A binder for this site on the ferric uptake regulation protein from Gemmatimonadota faces a chemically mixed surface. Small hydrophobic side chains lie near glutamates and arginines, and the neighbouring loops offer backbone groups that can form hydrogen bonds. Covering a nonpolar patch is generally favorable, whereas covering a polar group costs it some water and calls for a new partner in return. Every structure and binding effect described here is a computational prediction, and none has been measured.

The target sequence is: MSNPSTTVSTRPPLGCAAVMMQVLRGELRERELPFTHQREAIAQILFESTRHLSADDVAASLRQRGEHAGKATVYRTLALLVELGLATEHDFDEGFKRYETQVGAAQHDHLICTECGRVSTFHHPELDRILAEAAAEKGFAPITRQVKIFGTCSESAACRKALRTYREVGPTS

The starting design is a minibinder of 67 residues: MADESSDDHARKQRFRERIQQLVDASQEAARRGNDRKVDRLVDELRRLLRRFRRFRRRLRRRRRRRQ

Backbone model:
């Protein structure tokens, strides 16, 4: 009897970041551009993140990993990822751009602060189930969703002040 | 004014959905140890991303001409 052991590999599955890195490697090779360690490290940080990262966020993450790249190199690499379609560039009116991997690790939804523009992401497995049930009740097999919630955060004094005013007046006054 | 029409937004969304589907399929093929399928799906994903890039370039050119 052969063998099979198809032991299902006990290694972690190929993650979204690894797929995107394979794509990047292929695109750079086709364009005869070098796949440098700095480009790989910057791309890895972005592809692993579920956040919207600025160039400064990427540089800080590099330093935390014992890596280094000048800010110009970080920006040029992020711009390349956007041009290749591997990242999305966002302008939240902060005076700088934020970057998100073209595809996330899983479905994620967004919270946007209307006062300071801060964007957070969230994922709640129970919400996935509820939405799948609702879709099934209407005869749909869902493929994807986008949920954005606009509100007020508590990050700054201005945001906290706006939040208190909102609660005093009410959303439907 | 508005950065893009509702049709352009819908086309962007369809590209994003297809990209996500190919990434998910690549991950599933990898879980099954099917390296050939992974390679084929990654190649397909690369082709889709090039089409998406061309679409975005055309959209940027149209917006500049309208301004």
């Amino acid at each position: 009897m052969s063998n099979p052991s198809t032991t299902v590999s006990t290694r972690p599955p190929l993650g979204c970041a690894a797929v995107m890195m394979q794509v990047l490697r292929g695109e750079l090779r086709e364009r005869e551009l070098p796949f440098t360690h700095q480009r790989e490290a910057i791309a890895q940080i972005l592809f692993e993140s579920t956040r919207h990262l600025s160039a400064d966020d990427v540089a800080a993450s590099l330093r935390q990993r014992g890596e280094h790249a000048g800010k110009a190199t970080v920006y040029r690499t992020l711009a390349l990822l956007v041009e290749l379609g591997l990242a999305t560039e966002h302008d939240f009116d902060e005076g700088f751009k934020r970057y998100e991997t073209q595809v996330g690790a899983a479905q994620h939804d967004h919270l946007i602060c209307t006062e300071c523009g801060r964007v957070s992401t969230f994922h709640h497995p129970e919400l996935d189930r509820i939405l799948a049930e609702a879709a099934a009740e209407k005869g749909f097999a869902p493929i994807t969703r986008q949920v954005k919630i606009f509100g007020t955060c508590s990050e700054s004094a201005a945001c906290r002040k706006a939040l208190r005013t909102y609660r005093e007046v009410g959303p439907t006054s | 004014m508005a950065d893009e029409s509702s049709d352009d937004h819908a086309r962007k969304q369809r590209f994003r959905e297809r990209i996500q589907q190919l990434v998910d399929a690549s991950q599933e093929a990898a879980r099954r140890g099917n390296d050939r399928k992974v390679d084929r799906l990654v190649d397909e994903l690369r082709r889709l991303l090039r089409r998406f890039r061309r679409f975005r370039r055309r959209l940027r050119r149209r917006r500049r001409r309208r301004q």

The binder presents two helices. On helix 1, its V23, S26 and Q27 cover a patch made of target G15, C16, V19 and V103. On helix 2, its V42 and L45 rest against target V23, and its L49 against target G85. The same helix supplies arginines: R46 and R50 pair with target E27 and E30, while R53, R56, R57 and R60 gather around target E83. Each round alters the current lead, the best design so far, and is judged against it.

In round 1, A30M renders the binder stickier toward the target in the prediction. The alanine, on helix 1, has no steady contact, while the longer methionine reaches target A18, V19 and Q22. The pose shifts, bringing binder R16 against target A106 and costing helix 2 some contacts around target V82, E83 and G85. A flexible nonpolar side chain covering more of the target helix plausibly outweighs those losses. A30M is carried forward.

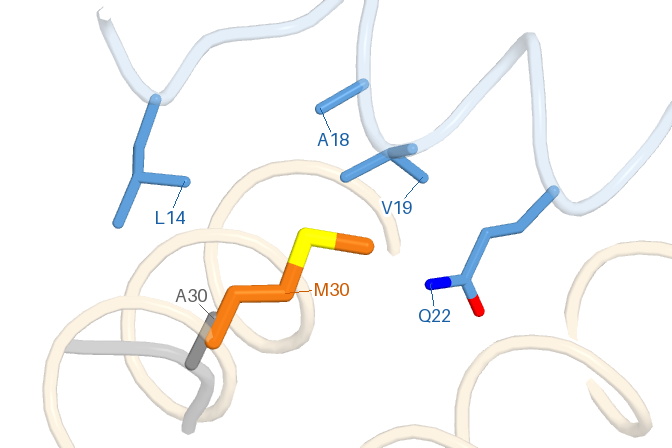
A30M is shown near target L14, A18, V19 and Q22 (blue), with the old side chain in gray, the new one in orange, and the old binder laid onto the new pose. Each close-up shows one of several predicted models, with close polar atoms joined by dashes; the discussion ignores those that don't recur across predictions.

With S5D and R46Q introduced in round 2, the predicted affinity falls sharply. On helix 2, glutamine preserves the hydrogen bond that R46 makes to the backbone of target G26, but gives up the salt bridges to target E27 and E30 and the contact with target V23. On helix 1, D5 meets target I143, where serine had no steady partner. Losing a positive charge beside the glutamates is the likelier cause, although the paired substitutions cannot be separated. Neither is kept.

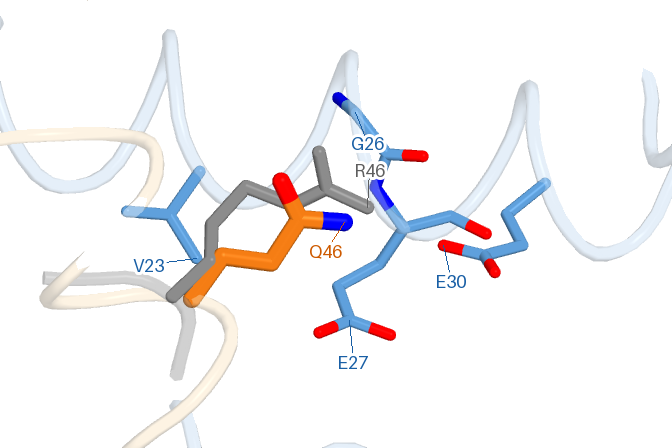
R46Q is shown with target V23, G26, E27 and E30.

Round 3 brings H9Y, and the binding outlook is likely positive. At this helix 1 position, histidine only grazes target Q107, and tyrosine only grazes target D128, so direct contacts explain little. The benefit may be indirect: binder S5 now meets target A141, binder R16 meets target Q107, and binder Q27 hydrogen bonds to the backbone of target G15. H9Y joins the current lead.

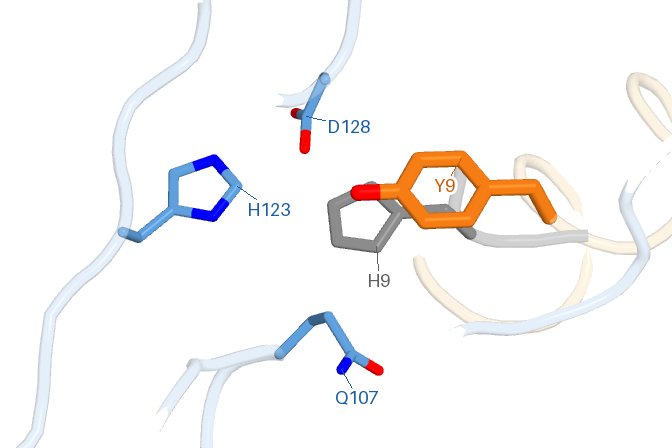
H9Y is shown with target Q107, H123 and D128.

In round 4, A2D is predicted to be binding-neutral. The alanine, in the loop at the start of the binder, brushes target A141, and aspartate finds no lasting contact. A charge so peripheral presumably stays in water. The current lead is unchanged.

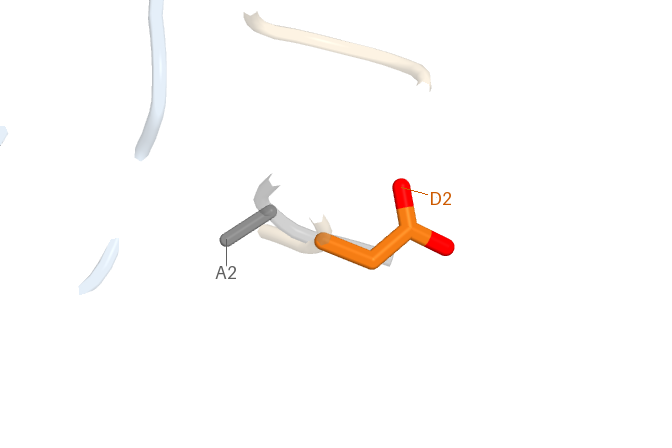
A2D is shown with the old binder laid onto the new pose and no target residue close enough to draw.

R50K, in round 5, leaves the modelled binder no more or less sticky. Lysine forms the same salt bridges from helix 2 to target E27 and E30 as arginine does, suggesting that either positive side chain serves here. Elsewhere, binder Q27 loses touch with target V19 at no evident cost. The current lead retains R50.

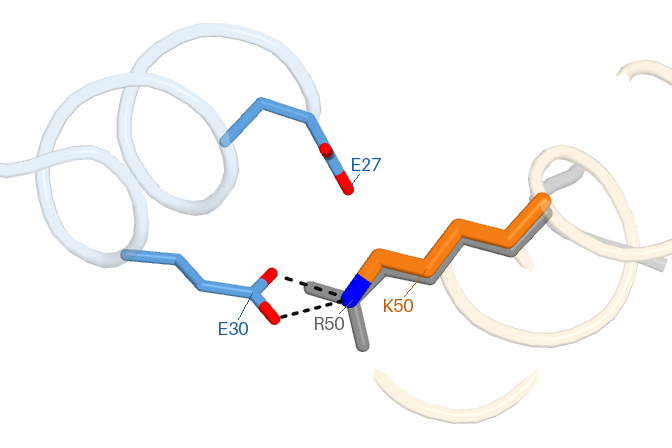
R50K is shown with target E27 and E30.

With Q27A introduced in round 6, the computed affinity holds steady. The helix 1 glutamine hydrogen bonds to the backbone of target G15 and lies against target G15, C16 and V19, whereas alanine only touches G15. Meanwhile, binder Q20 gains a hydrogen bond to the backbone of target G104. That may compensate, or the glutamine's contacts may be worth little more than the water they replace. The substitution is not adopted in this round.

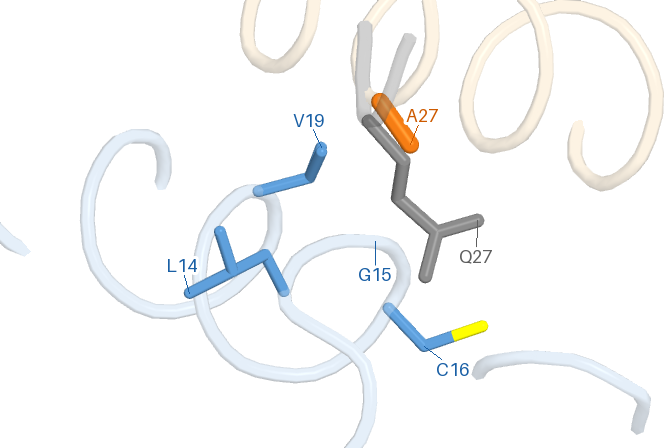
Q27A is shown with target L14, G15, C16 and V19.

Round 7 pairs Q20L with S26N, and the binding outlook is likely negative. Both sit on helix 1. Leucine settles against target G104, which glutamine only skims, and asparagine touches target V19 as serine does. On helix 2, R53 trades its contacts with target L84 for a hydrogen bond to the backbone of target E83. These changes offer no clear explanation, and both substitutions are dropped.

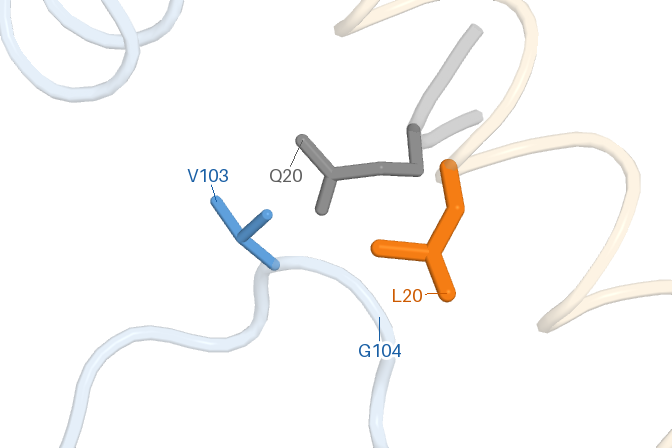
Q20L is shown with target V103 and G104.

In round 8, I19L and R66E together are predicted to help binding. On helix 1, leucine keeps the isoleucine's contact with target V103 and adds target Q102. Position 66, at the end of helix 2, has no steady target contact before or after. The pose shifts: binder Q20 hydrogen bonds to the backbone of target G104, binder Q27 moves its hydrogen bond from the backbone of target G15 to that of L14, and binder L49 regains target G85.

Leucine branches farther from the backbone than isoleucine and may fit this target loop better. However, R66E also reduces the positive charge of an arginine-rich helix, so the credit belongs to the pair. Both are carried forward.

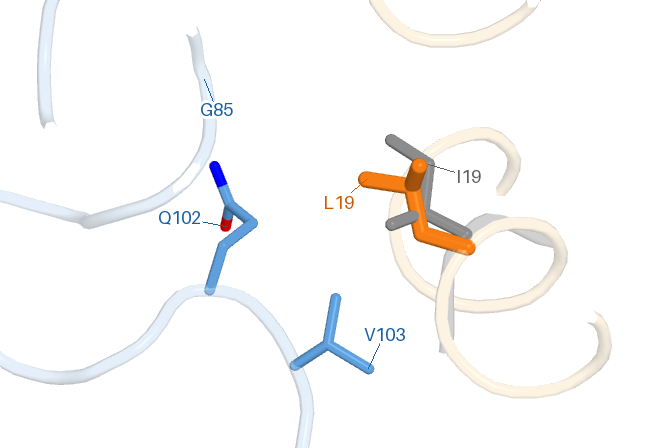
I19L is shown with target G85, Q102 and V103, the old binder laid onto the new pose.

R56Q, in round 9, makes the binder far less sticky in the prediction. In the current lead, this helix 2 arginine hydrogen bonds to the backbone of target V82 and E83, and also lies against E83 and forms a salt bridge with it. Glutamine holds none of these contacts, and the pose shifts. These target residues sit near the end of a helix, where backbone carbonyls tend to be available, so a long, positive hydrogen bond donor probably suits them especially well. R56 stays.

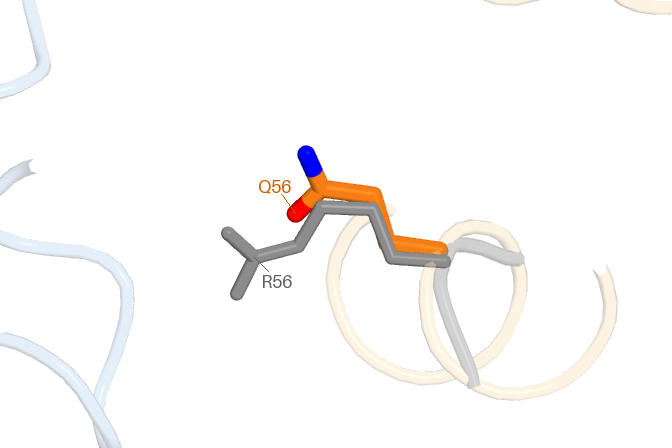
R56Q is shown with the old binder laid onto the new pose and no target residue near enough to appear.

With L45H and R56V introduced in round 10, the expected affinity drops steeply. Histidine still touches target V23 from helix 2, though it is a more polar partner than leucine. Valine, short and uncharged, loses the arginine's hold on target V82 and E83. Round 9 suggests that this loss could suffice, which leaves the effect of L45H unknown. Both are discarded.

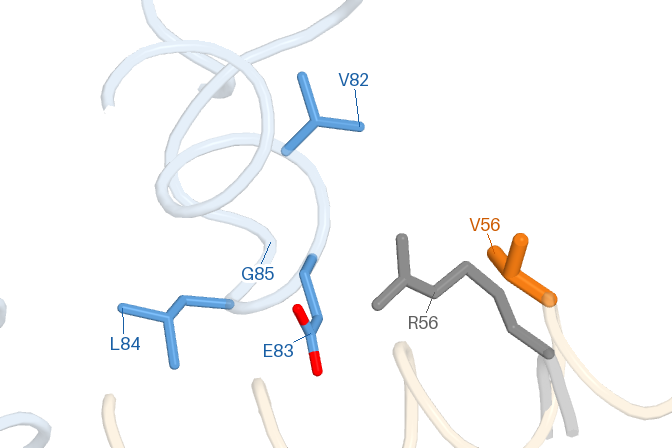
R56V is shown with target V82, E83, L84 and G85.

For Q13K with Q20L, in round 11, the binding outlook is likely negative. On helix 1, Q13 has only a glancing contact with target T144, and lysine has no steady one. Leucine at position 20 touches target Q107 in a shifted pose, but its side chain cannot make the glutamine's hydrogen bond to the backbone of target G104. Q20L has now appeared in two unfavorable pairs, which casts suspicion on it without isolating it. The lost bond cannot explain both, since the lead in round 7 lacks it too. The current lead stands.

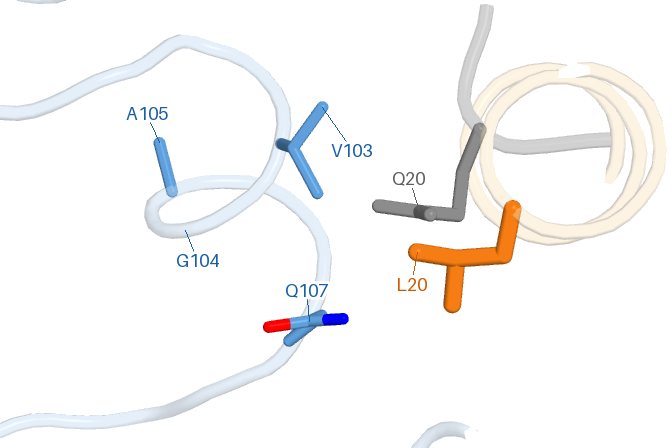
Q20L is shown with target V103, G104, A105 and Q107.

In round 12, A10Q is computed to be binding-neutral. Neither residue at this helix 1 position makes a lasting target contact, which fits the result. Binder Q27 slips off target C16 without apparent penalty. The substitution is not kept.

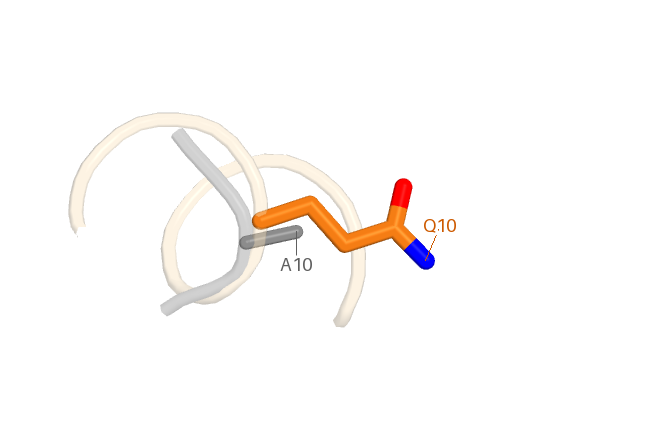
A10Q is shown with the old binder laid onto the new pose and no target residue within drawing range.

Y9R and L49M, in round 13, render the modelled binder much less sticky. In the current lead, Y9 rests against target Q146, and arginine finds no steady partner. On helix 2, methionine retains the leucine's contacts with target G85 and L86 and adds target V23. Yet the pose shifts, and backbone hydrogen bonds disappear between binder R56 and target V82 and E83, and between binder Q27 and target L14. A local gain can evidently come with distant losses, though either substitution might be responsible. Neither is carried forward.

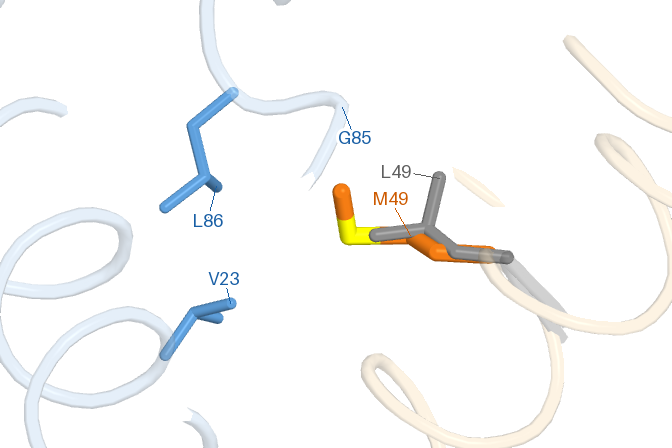
L49M is shown with target V23, G85 and L86, the old binder laid onto the new pose.

With R56F introduced in round 14, the predicted affinity falls a long way. Phenylalanine is large, but its ring has neither a charge nor a hydrogen bond donor to offer target V82 and E83. It makes no steady contact, and the pose shifts. Bulk alone appears unable to replace the arginine, which remains in the current lead.

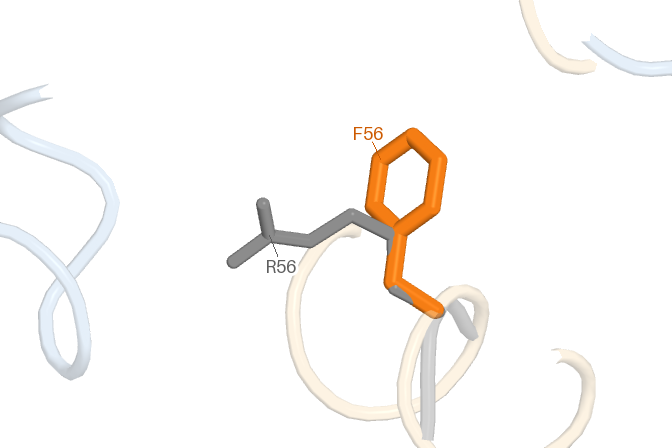
R56F is shown with the old binder laid onto the new pose and no target residue close enough to include.

Round 15 combines M30E and R46K, and the predicted binding outlook is strongly negative. Glutamate abandons the methionine's nonpolar contacts with target A18 and V19 and only brushes target R11 and L14. Lysine keeps a salt bridge to target E30, but loses the one to target E27 and the hydrogen bond to the backbone of target G26. Each helix thus gives something up, and the cost cannot be divided between them. Both substitutions are dropped.

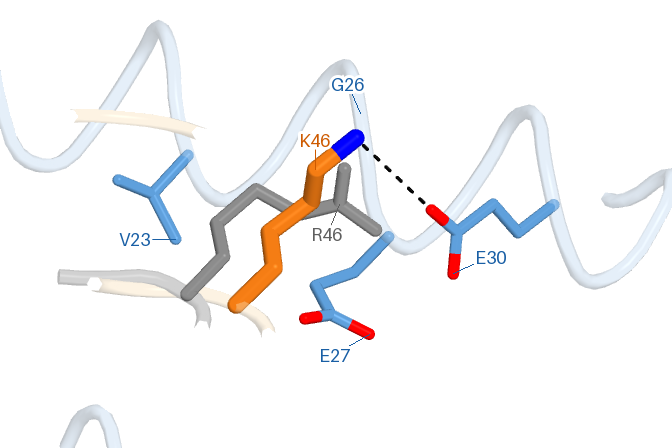
R46K is shown with target V23, G26, E27 and E30.

In round 16, F52T and R56K are predicted to hinder binding severely. On helix 2, threonine loses the phenylalanine's contact with target G85, and lysine, despite its charge, fails to hold target V82 or E83. The pose shifts, and binder Q20 and Q27 lose their hydrogen bonds to the target backbone. The arginine's flat guanidinium group, which donates hydrogen bonds in several directions, may matter beyond its charge, although F52T clouds that inference. The current lead is retained.

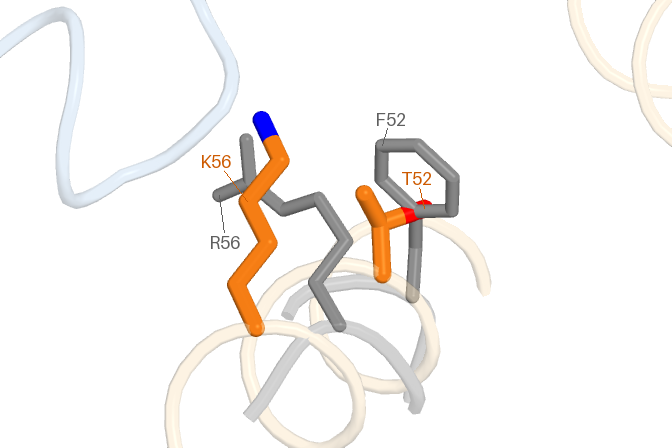
R56K and F52T are shown with the old binder laid onto the new pose and no target residue near enough to draw.

Q20F and R46E, in round 17, leave the binder far less sticky by computation. No reliable pose emerges, so the new contacts cannot be described. In the current lead, Q20 hydrogen bonds to the backbone of target G104, and R46 pairs with target E27 and E30. Repulsion between the new glutamate and those target glutamates is a reasonable guess, and the phenylalanine may contribute too. Neither is kept.

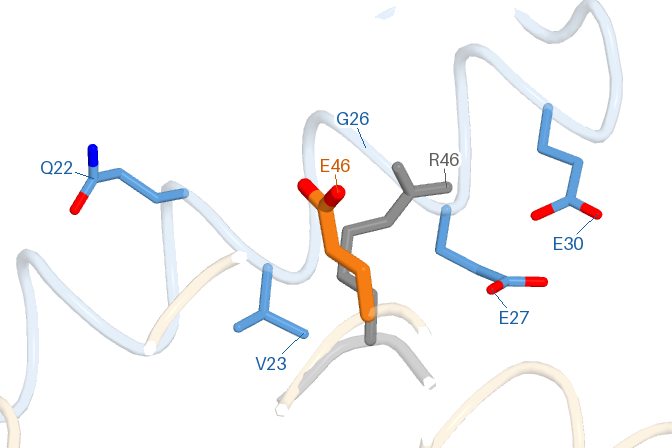
R46E is shown with target Q22, V23, G26, E27 and E30.

With R56T introduced in round 18, the computed affinity falls sharply. Threonine can hydrogen bond, but it is neutral and probably too short to reach target V82 and E83, and it has no steady contact in the shifted pose. As with the other replacements of R56, binder R46 gains contact with target V23 and binder R50 gains a salt bridge to target E27, without making up the loss. R56 stays.

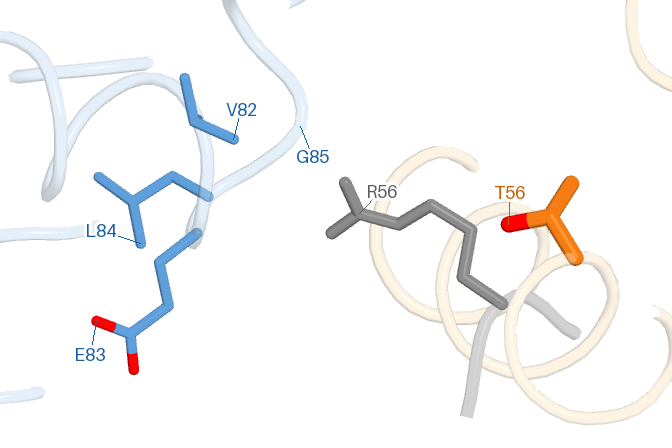
R56T is shown with target V82, E83, L84 and G85.

Round 19 brings V23A and Q27A, and the binding outlook is likely positive. Both shrink side chains on helix 1. Binder A23 keeps target V103 but releases target C16 and V19. Binder A27 keeps target G15 but gives up target C16 and the hydrogen bond to the backbone of target L14. Elsewhere, binder R46 gains contact with target V23.

The contacts alone do not explain the gain, though smaller residues that favor a helix may let the binder seat more comfortably. Q27A alone is neutral in round 6, but on an earlier lead, so V23A cannot take sole credit. Both are carried forward.

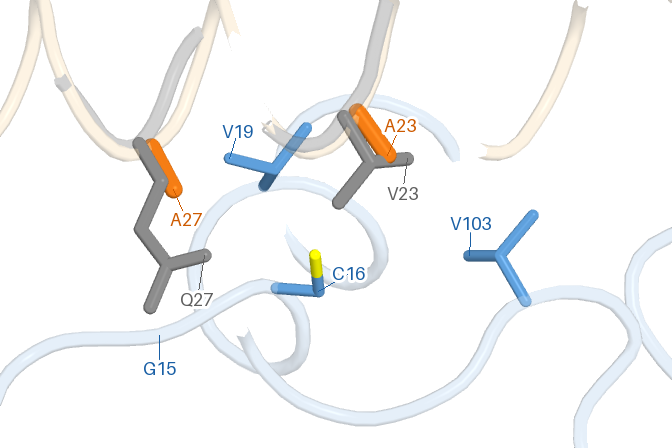
Q27A and V23A are shown with target G15, C16, V19 and V103, the old binder laid onto the new pose.

The best design overall is the one from round 19. It carries H9Y, I19L, V23A, Q27A, A30M and R66E, has a confidently modelled interface, and is predicted to bind far better than the starting design.

Its sequence is: MADESSDDYARKQRFRERLQQLADASAEAMRRGNDRKVDRLVDELRRLLRRFRRFRRRLRRRRRREQ

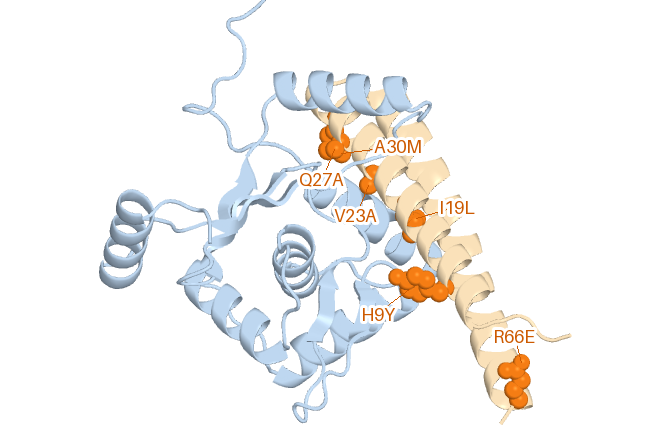
The whole final complex is shown with the target in pale blue, the binder in pale orange, and the side chains that differ from the start as orange spheres.

Against this target, the predictions favor arginine at binder positions 46 and 56, where acidic side chains and backbone acceptors lie together. R56, which hydrogen bonds to the backbone of target V82 and E83, has the clearest support, since glutamine, phenylalanine and threonine each bring a large predicted loss on their own. R46 engages target G26, E27 and E30, and every design replacing it fares far worse, though always with a second substitution. Binder position 50 accepts lysine or arginine.

The predictions also favor nonpolar cover for the target's hydrophobic surface, most clearly methionine at binder position 30 over target A18 and V19. The best design keeps its V42 and L45 on target V23 and its L49 on target G85 and L86, with small alanines at positions 23 and 27 and leucine at 19, each introduced as part of a pair. Polar residues complete the interface: binder Q20 bonds to the backbone of target G104, and binder R16, never varied, engages target T88, E100 and Q102.

What the predictions disfavor most clearly is replacing R56. With less certainty, they also argue against replacing R46, putting a charge at position 30, or making position 20 hydrophobic.